The starting design is a nanobody (VHH) of 115 residues, modelled against a conserved protein from Methanothermobacter, possibly a single domain of it.

Target sequence: MKIIDLTHKIEDSMPVFPGDPPVKLRIESSDADYITSSLSLGMHTGTHIDAPLHAHCSALTVDGIGLEELTGEGFLVSGGEILNGGDIAVIRTGWSSRWGSEGYFRDYPGIKRRLAEELVEHEVLGVCVDGPSVDRPGETDIHKLLLKNGIWIVENITNTDLLPPKFRLFVVPLSVRAEASPARVFAVTGSGSGSSKDRSSFQR

Starting design: EVQLVESGGGLVQTGDSLRLSCAASGSISFFPRMAWFRQAPGKQRELVARVMGLGFEKYADFAKVRFTISRDTAKQTVYLQMSSLRPEDTAVYYCAVILGSTYYWGQGTQVTVSS

The two are predicted to dock like this:
């Protein structure tokens, strides 16, 4: 069994999407017994989940998403193809290698509309992407397509090159009544995942 | 594992209504994706309606007007309200849950619409 952390660290003054609130992480007190800190950030900071409220697809906020919808059989999508499917798609574009660079929040690729439509058809619970958005800069169509079909979105994951084709995925956000939340995202790999039922043909 | 208990089928006349029920249970307490399928004699199993992730719903074209899917989250029970039934709706109706890419099926409940 191996755990792979797919989460970017939250750090004071870390990169944020242009126009989003800055990250402030401060030690508020420090004495011989205790250290106490405060954190201020935008809800779309670093590795985060979008709820349907984000694109006005419903009133559903992050705290309303059931935990069983935030875990499942993860499958890696590389090169725009879905081979076997599962509960949660992890889309590797390679963009995470640019994290911290001046251009990370510019010219990111998003995902192709054909792939998004295929994910809807496969009825995945959620989609994770290794860049700042499932959309290309300035576009909103992929967010709306996914969220209006009940598919949550995680953005800004990393370490996807460490993932096998299949794994157990966990998305752990704050229980917050908001359109999005930072989340700890990780995969568990190895023998003992119990997904081996007969693959019946899916009828749409 | 997953267990599905279907009920509510029977013999009815053209124009009648029926409500099908399916209670899901197993090693998990919440089934985000539940569906109704049907299979008429000599035909392939086809989707009727489903509850998707985050409570969204999808219907087959023939079902959009006459059938309504709903869920009691506390009971993990999915319902299919069927109205204005026609002889061509005669089929075995199957409840399904989807975990990963795997379908788990109920035993089916017969619906027969006469004349």
């Amino acid at each position: 069994m191996k755990i792979i952390d797919l989460t970017h660290k939250i750090e004071d003054s870390m990169p944020v999407f242009p126009g989003d609130p800055p990250v402030k992480l401060r030690i508020e007190s420090s004495d011989a017994d205790y250290i106490t800190s405060s954190l201020s950030l935008g809800m779309h900071t670093g590795t985060h989940i979008d709820a349907p409220l984000h694109a006005h697809c419903s009133a559903l906020t992050v705290d309303g998403i059931g935990l069983e919808e935030l875990t499942g059989e993860g499958f890696l999508v590389s090169g725009g193809e879905i081979l076997n499917g599962g509960d949660i798609a992890v889309i590797r574009t390679g963009w995470s290698s640019r994290w911290g660079s001046e251009g990370y929040f510019r010219d990111y690729p998003g995902i192709k509309r054909r792939l998004a439509e295929e994910l809807v058809e496969h009825e995945v619970l959620g989609v994770c992407v290794d860049g700042p958005s499932v959309d290309r800069p300035g576009e909103t169509d992929i967010h709306k397509l996914l969220l209006k079909n009940g598919i949550w979105i995680v953005e800004n994951i990393t370490n996807t090159d460490l993932l096998p084709p299949k794994f157990r995925l966990f998305v752990v956000p704050l229980s917050v009544r908001a359109e999005a939340s930072p989340a700890r995202v990780f995969a568990v790999t190895g023998s003992g995942s119990g997904s081996s039922k007969d693959r019946s043909s899916f009828q749409r | 594992e997953v267990q599905l208990v279907e009920s509510g089928g029977g013999l009815v006349q053209t124009g009648d209504s029926l409500r099908l029920s399916c209670a899901a249970s197993g090693s998990i307490s919440f089934f985000p994706r539940m569906a109704w399928f049907r299979q008429a004699p000599g035909k392939q199993r086809e989707l009727v309606a489903r509850v998707m992730g985050l409570g969204f719903e999808k219907y087959a074209d023939f079902a959009k007007v006459r059938f309504t899917i709903s869920r009691d989250t506390a009971k993990q029970t999915v319902y299919l309200q069927m109205s204005s039934l026609r002889p061509e709706d005669t089929a075995v109706y199957y409840c399904a849950v989807i975990l990963g890419s795997t379908y788990y099926w109920g035993q089916g409940t017969q619906v027969t619409v006469s004349s």

All structures and changes in binding described here are computed, not measured. Numbering is sequential along each chain, without an antibody scheme.

In CDR2, binder L54 nestles among target P52, L60, I65, G150 and W152, while binder M52 and F56 lie against target N149. Binder R33 and R50 form salt bridges with target D87 and E123, respectively. In CDR1, F30 rests on target E68 and E69, and in CDR3, G100 makes a backbone hydrogen bond to target D87. This design is the current lead until a variant improves on it.

## Trial 1

F56->V/G100->N replaces a ring resting on target K148 and N149, and the glycine bonded to target D87. Predicted affinity is about the same, and the current lead stays. In a shifted pose, V56 meets target N149 and G150, and binder K58 hydrogen-bonds to N149, but N100 lacks the backbone bond. Gains and losses may cancel.

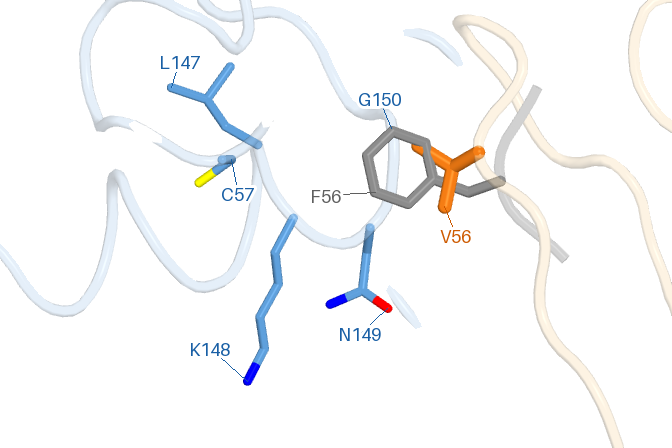
F56->V near target K148, N149 and G150, with the old side chain gray, the new one orange and target residues blue. Dashes in these pictures mark polar contacts in a single prediction; some don't hold up in repeat predictions, and the text doesn't count them.

## Trial 2

F30->Y/E57->R alters the ring on target E68 and E69, and a glutamate without steady target contact. The predicted effect is neutral, so neither replacement is kept. Y30 adds a hydrogen bond to target E69, perhaps worth little in competition with water, while R57 finds no steady partner.

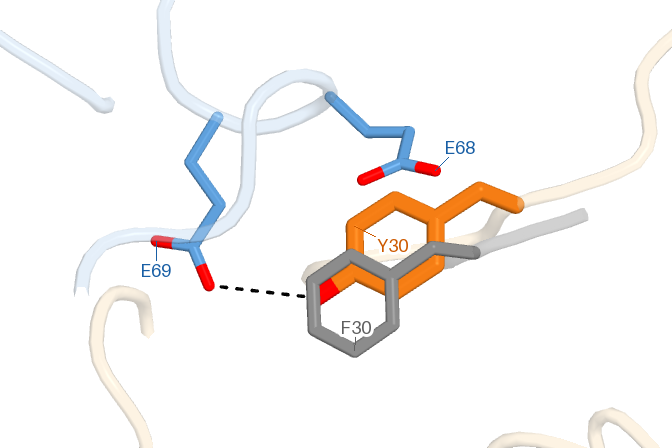
F30->Y beside target E68 and E69.

## Trial 3

Y103->R changes a CDR3 tyrosine that makes no lasting contact with the target. The variant is a better predicted binder and becomes the current lead. R103 forms a salt bridge with target E123, and binder I98 now lies against that glutamate too. The gain belongs to this single replacement, probably because it brings positive charge to an acidic site.

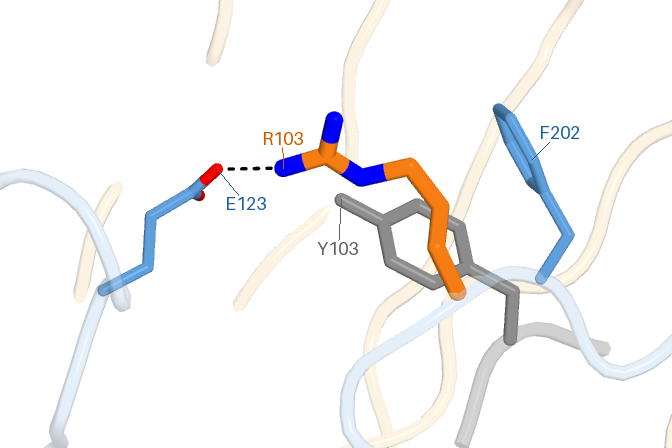
Y103->R with target E123 and F202.

## Trial 4

R50->K/G100->S changes an arginine paired with target E123 and the glycine bonded to target D87. Predicted affinity is much higher, and both replacements carry forward. K50 preserves the salt bridge, while S100 keeps the backbone bond and adds contact with target E73. Serine may fill a small gap, although its contribution cannot be separated from the lysine's.

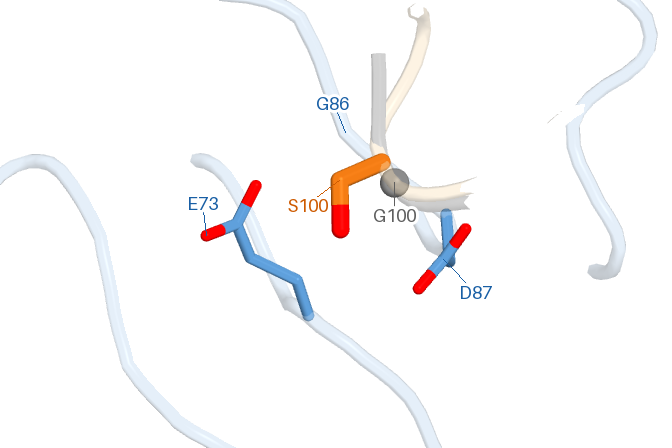
G100->S with target E73, G86 and D87.

## Trial 5

F30->D/G53->N replaces the ring on target E68 and E69, and a glycine that grazes target E69 and G150. The predicted effect is strongly negative. No reliable pose emerges, so contacts cannot explain the loss. Aspartate may be repelled by the two glutamates, and asparagine may need more room than glycine leaves.

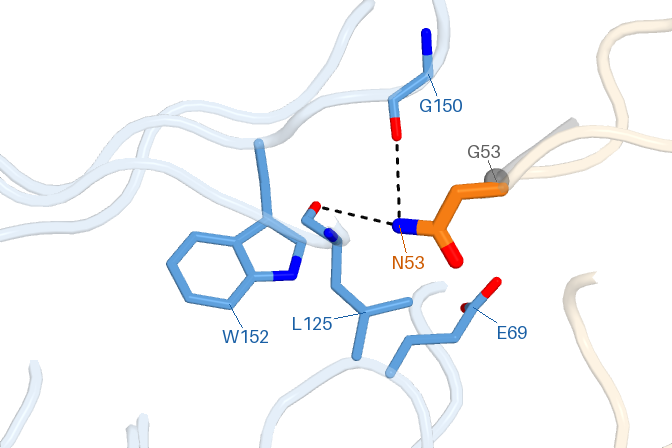
G53->N with target E69, L125, G150 and W152.

## Trial 6

F30->Y/K50->R/L54->E changes the residues on target E68 and E69, on target E123, and in the pocket around target W152. The result is a far poorer predicted binder that cannot be placed with confidence. Y30 and R50 each appear in earlier bound models, so suspicion falls on E54, whose charge would be costly to bury among nonpolar side chains.

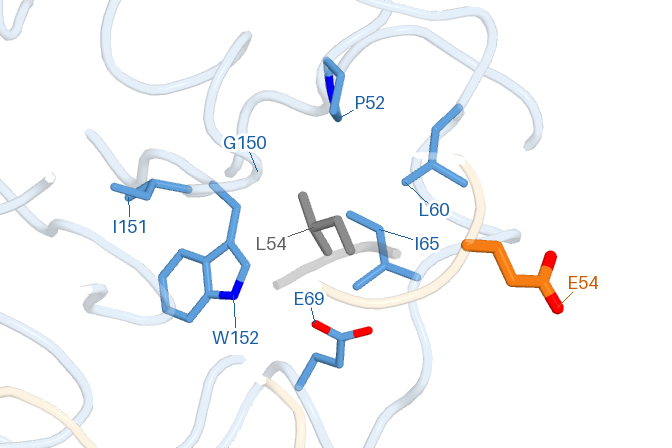
L54->E, laid onto the earlier design's pose, among target P52, L60, I65 and W152.

## Trial 7

Before P32->N/L99->H/S100->Y, the proline touches target E69 and L125, the leucine skims target D87, and the serine engages target E73 and D87. Predicted affinity is much lower with these replacements. Y100 lies on target G85 and H122 without the backbone bond, N32 makes only faint contact, and binder F30 leaves its glutamates. Both CDR1 and CDR3 seem less well seated.

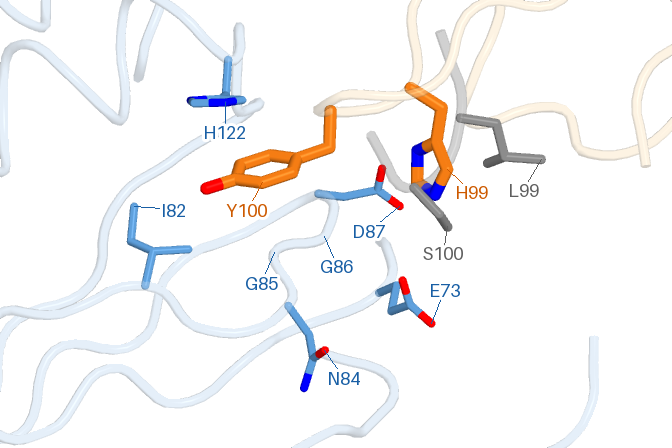
L99->H/S100->Y near target G85, D87 and H122, with the old binder laid onto the new pose.

## Trial 8

L54->M/S101->D replaces the pocket leucine and a serine resting on target G85. The predicted effect is positive, making this the current lead. M54 retains the leucine's contacts and adds target I151. D101 stays on G85, and binder S100 gains a hydrogen bond to target E73. Flexible methionine may fit the pocket more fully, though the new bond could equally account for the gain.

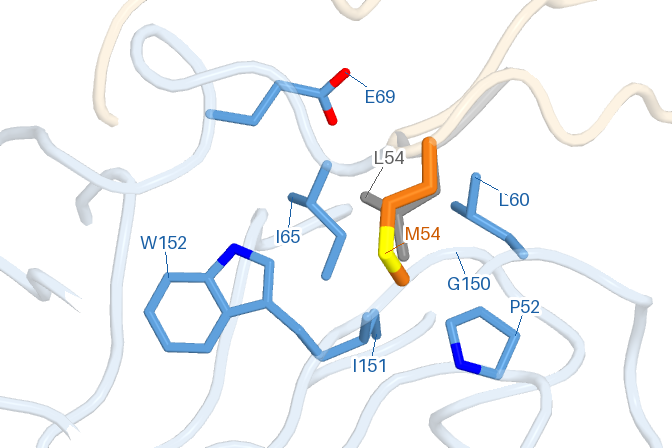
L54->M among target P52, L60, I65, I151 and W152.

## Trial 9

G53->L adds a side chain where glycine only brushes target E69 and G150. This variant is a much poorer predicted binder. L53 contacts target E69, L125 and G150, but binder R33 loses target L125 and trades its salt bridge with D87 for one with E123. The leucine apparently displaces the arginine, showing how added contacts can cost a neighbour its own.

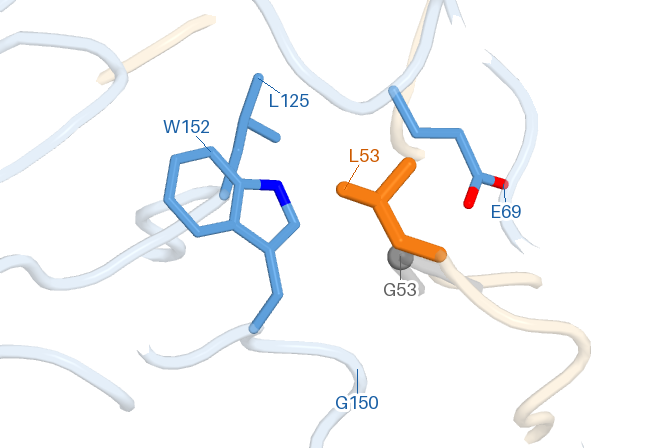
G53->L with target E69, L125, G150 and W152.

## Trial 10

F56->H/S100->T changes a ring now spanning target P52, C57, S58, K148 and G150, and the serine bonded to target E73 and D87. Predicted affinity is far lower. The pose shifts, H56 touches only target N149 and G150, and T100 loses both hydrogen bonds. Threonine's extra methyl group may not fit, though the histidine could also contribute.

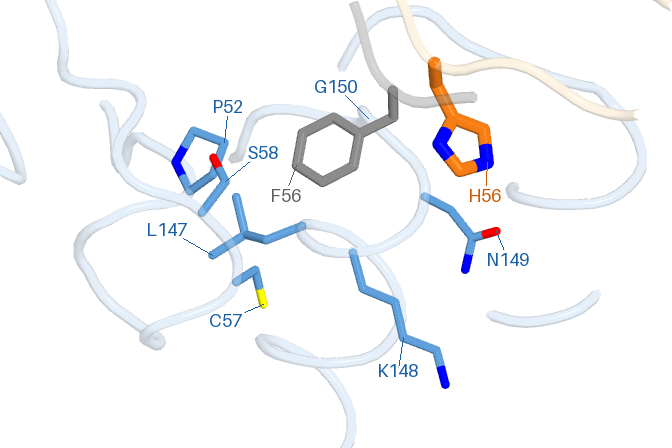
F56->H with target P52, C57, S58, K148, N149 and G150.

## Trial 11

F30->Y/G53->V/F56->L alters the ring on target E68 and E69, the glycine near target G150, and the ring reaching target P52 and K148. The predicted effect is large and negative, with no dependable pose to inspect. Crowding by V53 is a plausible cause, given the result with leucine alone at that position.

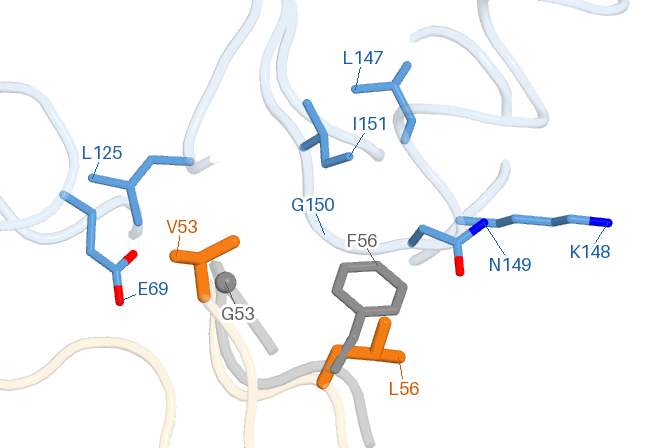
G53->V/F56->L with target E69, L125, N149 and G150.

## Trial 12

M52->Q/G53->K replaces the methionine on target N149 and the glycine near target E69 and G150. Predicted affinity is much lower, and the binder's placement is uncertain. Lysine might in principle pair with target E69, but lack of space probably outweighs any attraction. The glutamine's share is unknown.

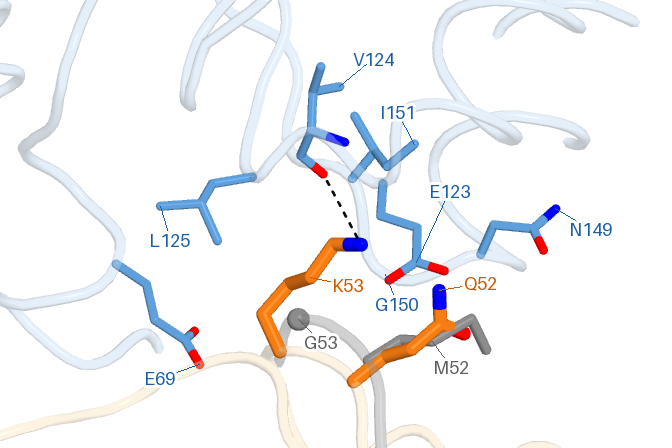
M52->Q/G53->K with target E69, L125, N149 and G150.

## Trial 13

F30->L/S100->D exchanges the ring on target E68 and E69, and the serine bonded to target E73 and D87. Together they give a far poorer predicted binder. L30 touches only target E68. D100 keeps the backbone bond and forms a salt bridge with target R168, but its charge lies close to that of target D87. Repulsion may outweigh the new pairing.

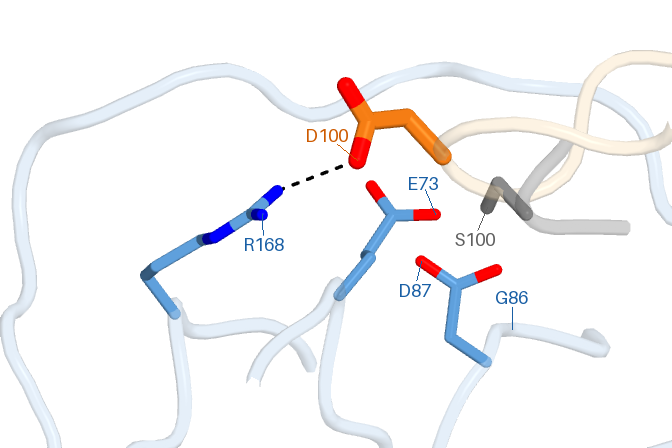
S100->D with target E73, D87 and R168.

## Trial 14

I28->T/F30->S/F56->V replaces an isoleucine without steady contact and two rings, one on target E68 and E69, the other reaching target P52 and K148, among others. Predicted affinity is higher, and all three enter the current lead. T28 has no steady partner, S30 touches target E68, and V56 meets target N149 and G150. Binder K58 hydrogen-bonds to N149, as in trial 1, suggesting that valine makes room for it. That earlier variant shows no net gain, however, and no single replacement can take the credit here.

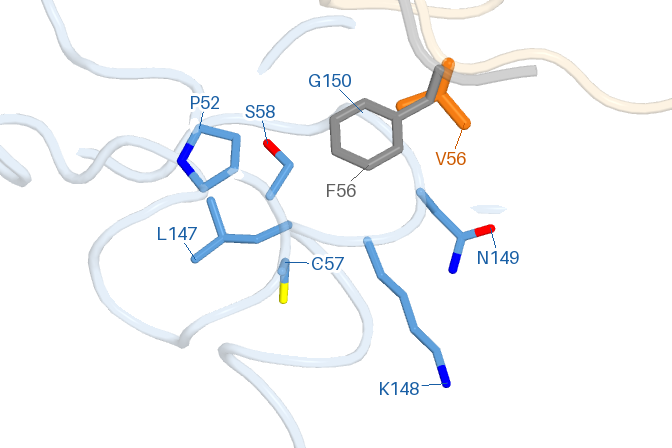
F56->V with target P52, K148, N149 and G150.

## Trial 15

G53->Y/S100->R enlarges the glycine near target E69, L125 and G150, and the serine bonded to target E73 and D87. The predicted effect is strongly negative. The pose shifts as Y53 presses on target E69, V124 and L125, while binder P32 loses its contacts and binder R33 its bridge to D87. R100 lacks the serine's bonds and approaches target R168. Both crowding and repulsion are likely.

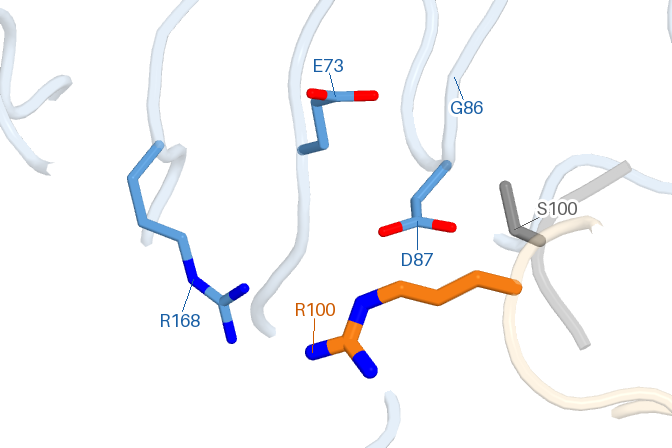
S100->R with target E73, D87 and R168.

## Trial 16

R33->K/R103->M changes the arginines paired with target D87 and E123, respectively. Predicted affinity is far lower. Both salt bridges vanish in a shifted pose, although K33 still bonds to the backbone of target E123 and M103 finds target F202. Nonpolar contact seems a poor substitute for these charge pairs.

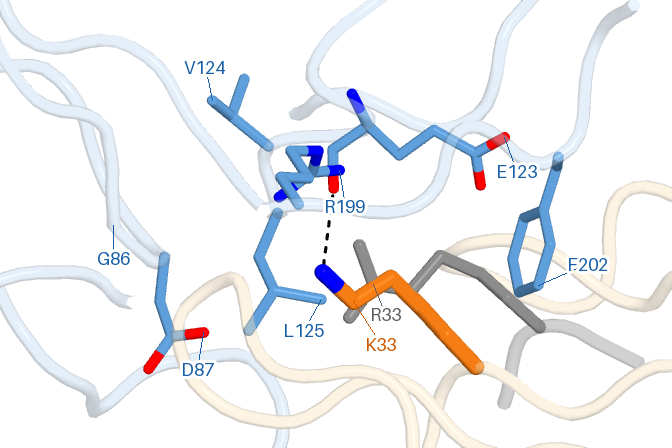
R33->K with target D87, E123 and L125.

## Trial 17

S100->P/D101->Y replaces the serine bonded to target E73 and D87, and an aspartate that now pairs with target K166 while lying near E73 and G85. The variant is a much poorer predicted binder. Y101 gains a backbone bond with target H122, but the old polar links disappear. P100 lies against target D87 and L125, both of which binder R33 loses, suggesting that proline intrudes on the arginine's site.

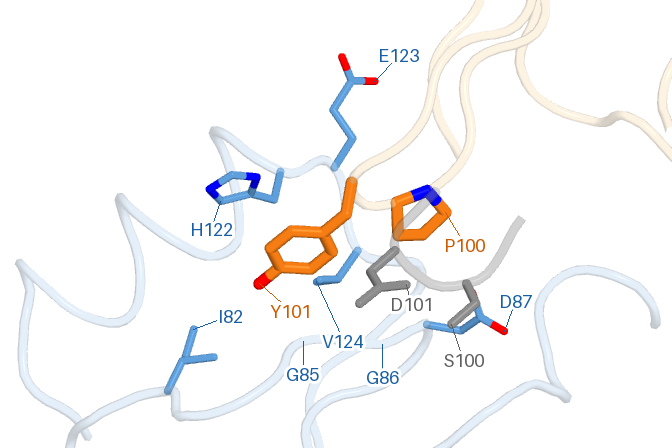
S100->P/D101->Y with target G85, D87, H122 and E123.

## Trial 18

R33->K/V56->I/I98->L makes conservative replacements at residues touching target D87, N149 and E123, respectively. The predicted effect is negative, and the current lead stands. The pose shifts, yet all three keep their partners, so the contacts do not explain the loss.

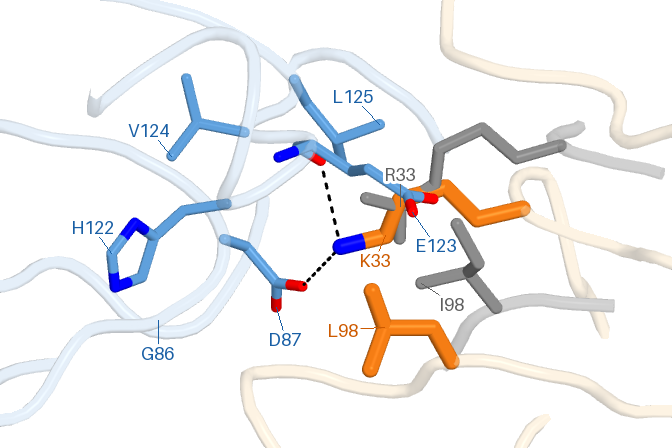
R33->K/I98->L with target D87, E123 and L125.

## What the predictions favor

The best design comes from trial 14 and is a far better predicted binder than the start. It carries I28->T/F30->S/R50->K/L54->M/F56->V/G100->S/S101->D/Y103->R, and its interface is modelled with confidence.

Final design: EVQLVESGGGLVQTGDSLRLSCAASGSTSSFPRMAWFRQAPGKQRELVAKVMGMGVEKYADFAKVRFTISRDTAKQTVYLQMSSLRPEDTAVYYCAVILSDTRYWGQGTQVTVSS

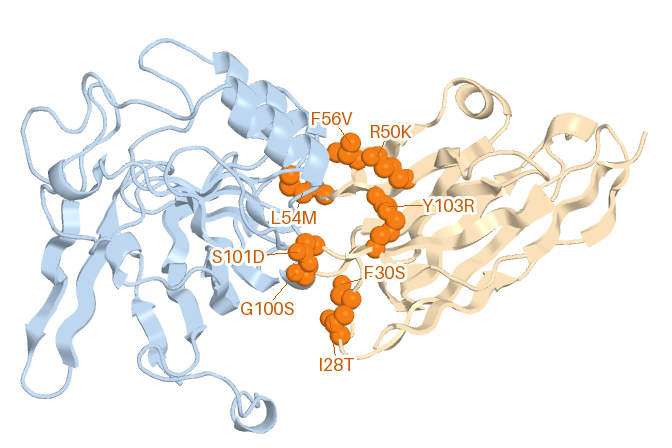
The final complex, with the target pale blue, the binder pale orange and side chains that differ from the start as orange spheres.

The predictions favor a nonpolar side chain at binder position 54, methionine in the best design, filling the pocket lined by target L60, I65, I151 and W152. Nearby, binder M52, V56 and K58 gather around target N149. The acidic patch suits positive partners, with binder R33 facing target D87, and binder K50 and R103 facing target E123. Only the benefit of R103 is shown in isolation. At binder position 100, serine is small and polar enough to bond with both target E73 and D87, while positions 30 and 56 need no aromatic ring.

The predictions also favor keeping binder G53, since every variant replacing it fares far worse. With less certainty, because other replacements accompany them, they argue against a negative charge at binder position 54, lysine at 33, and larger, charged or rigid replacements for the serine at 100.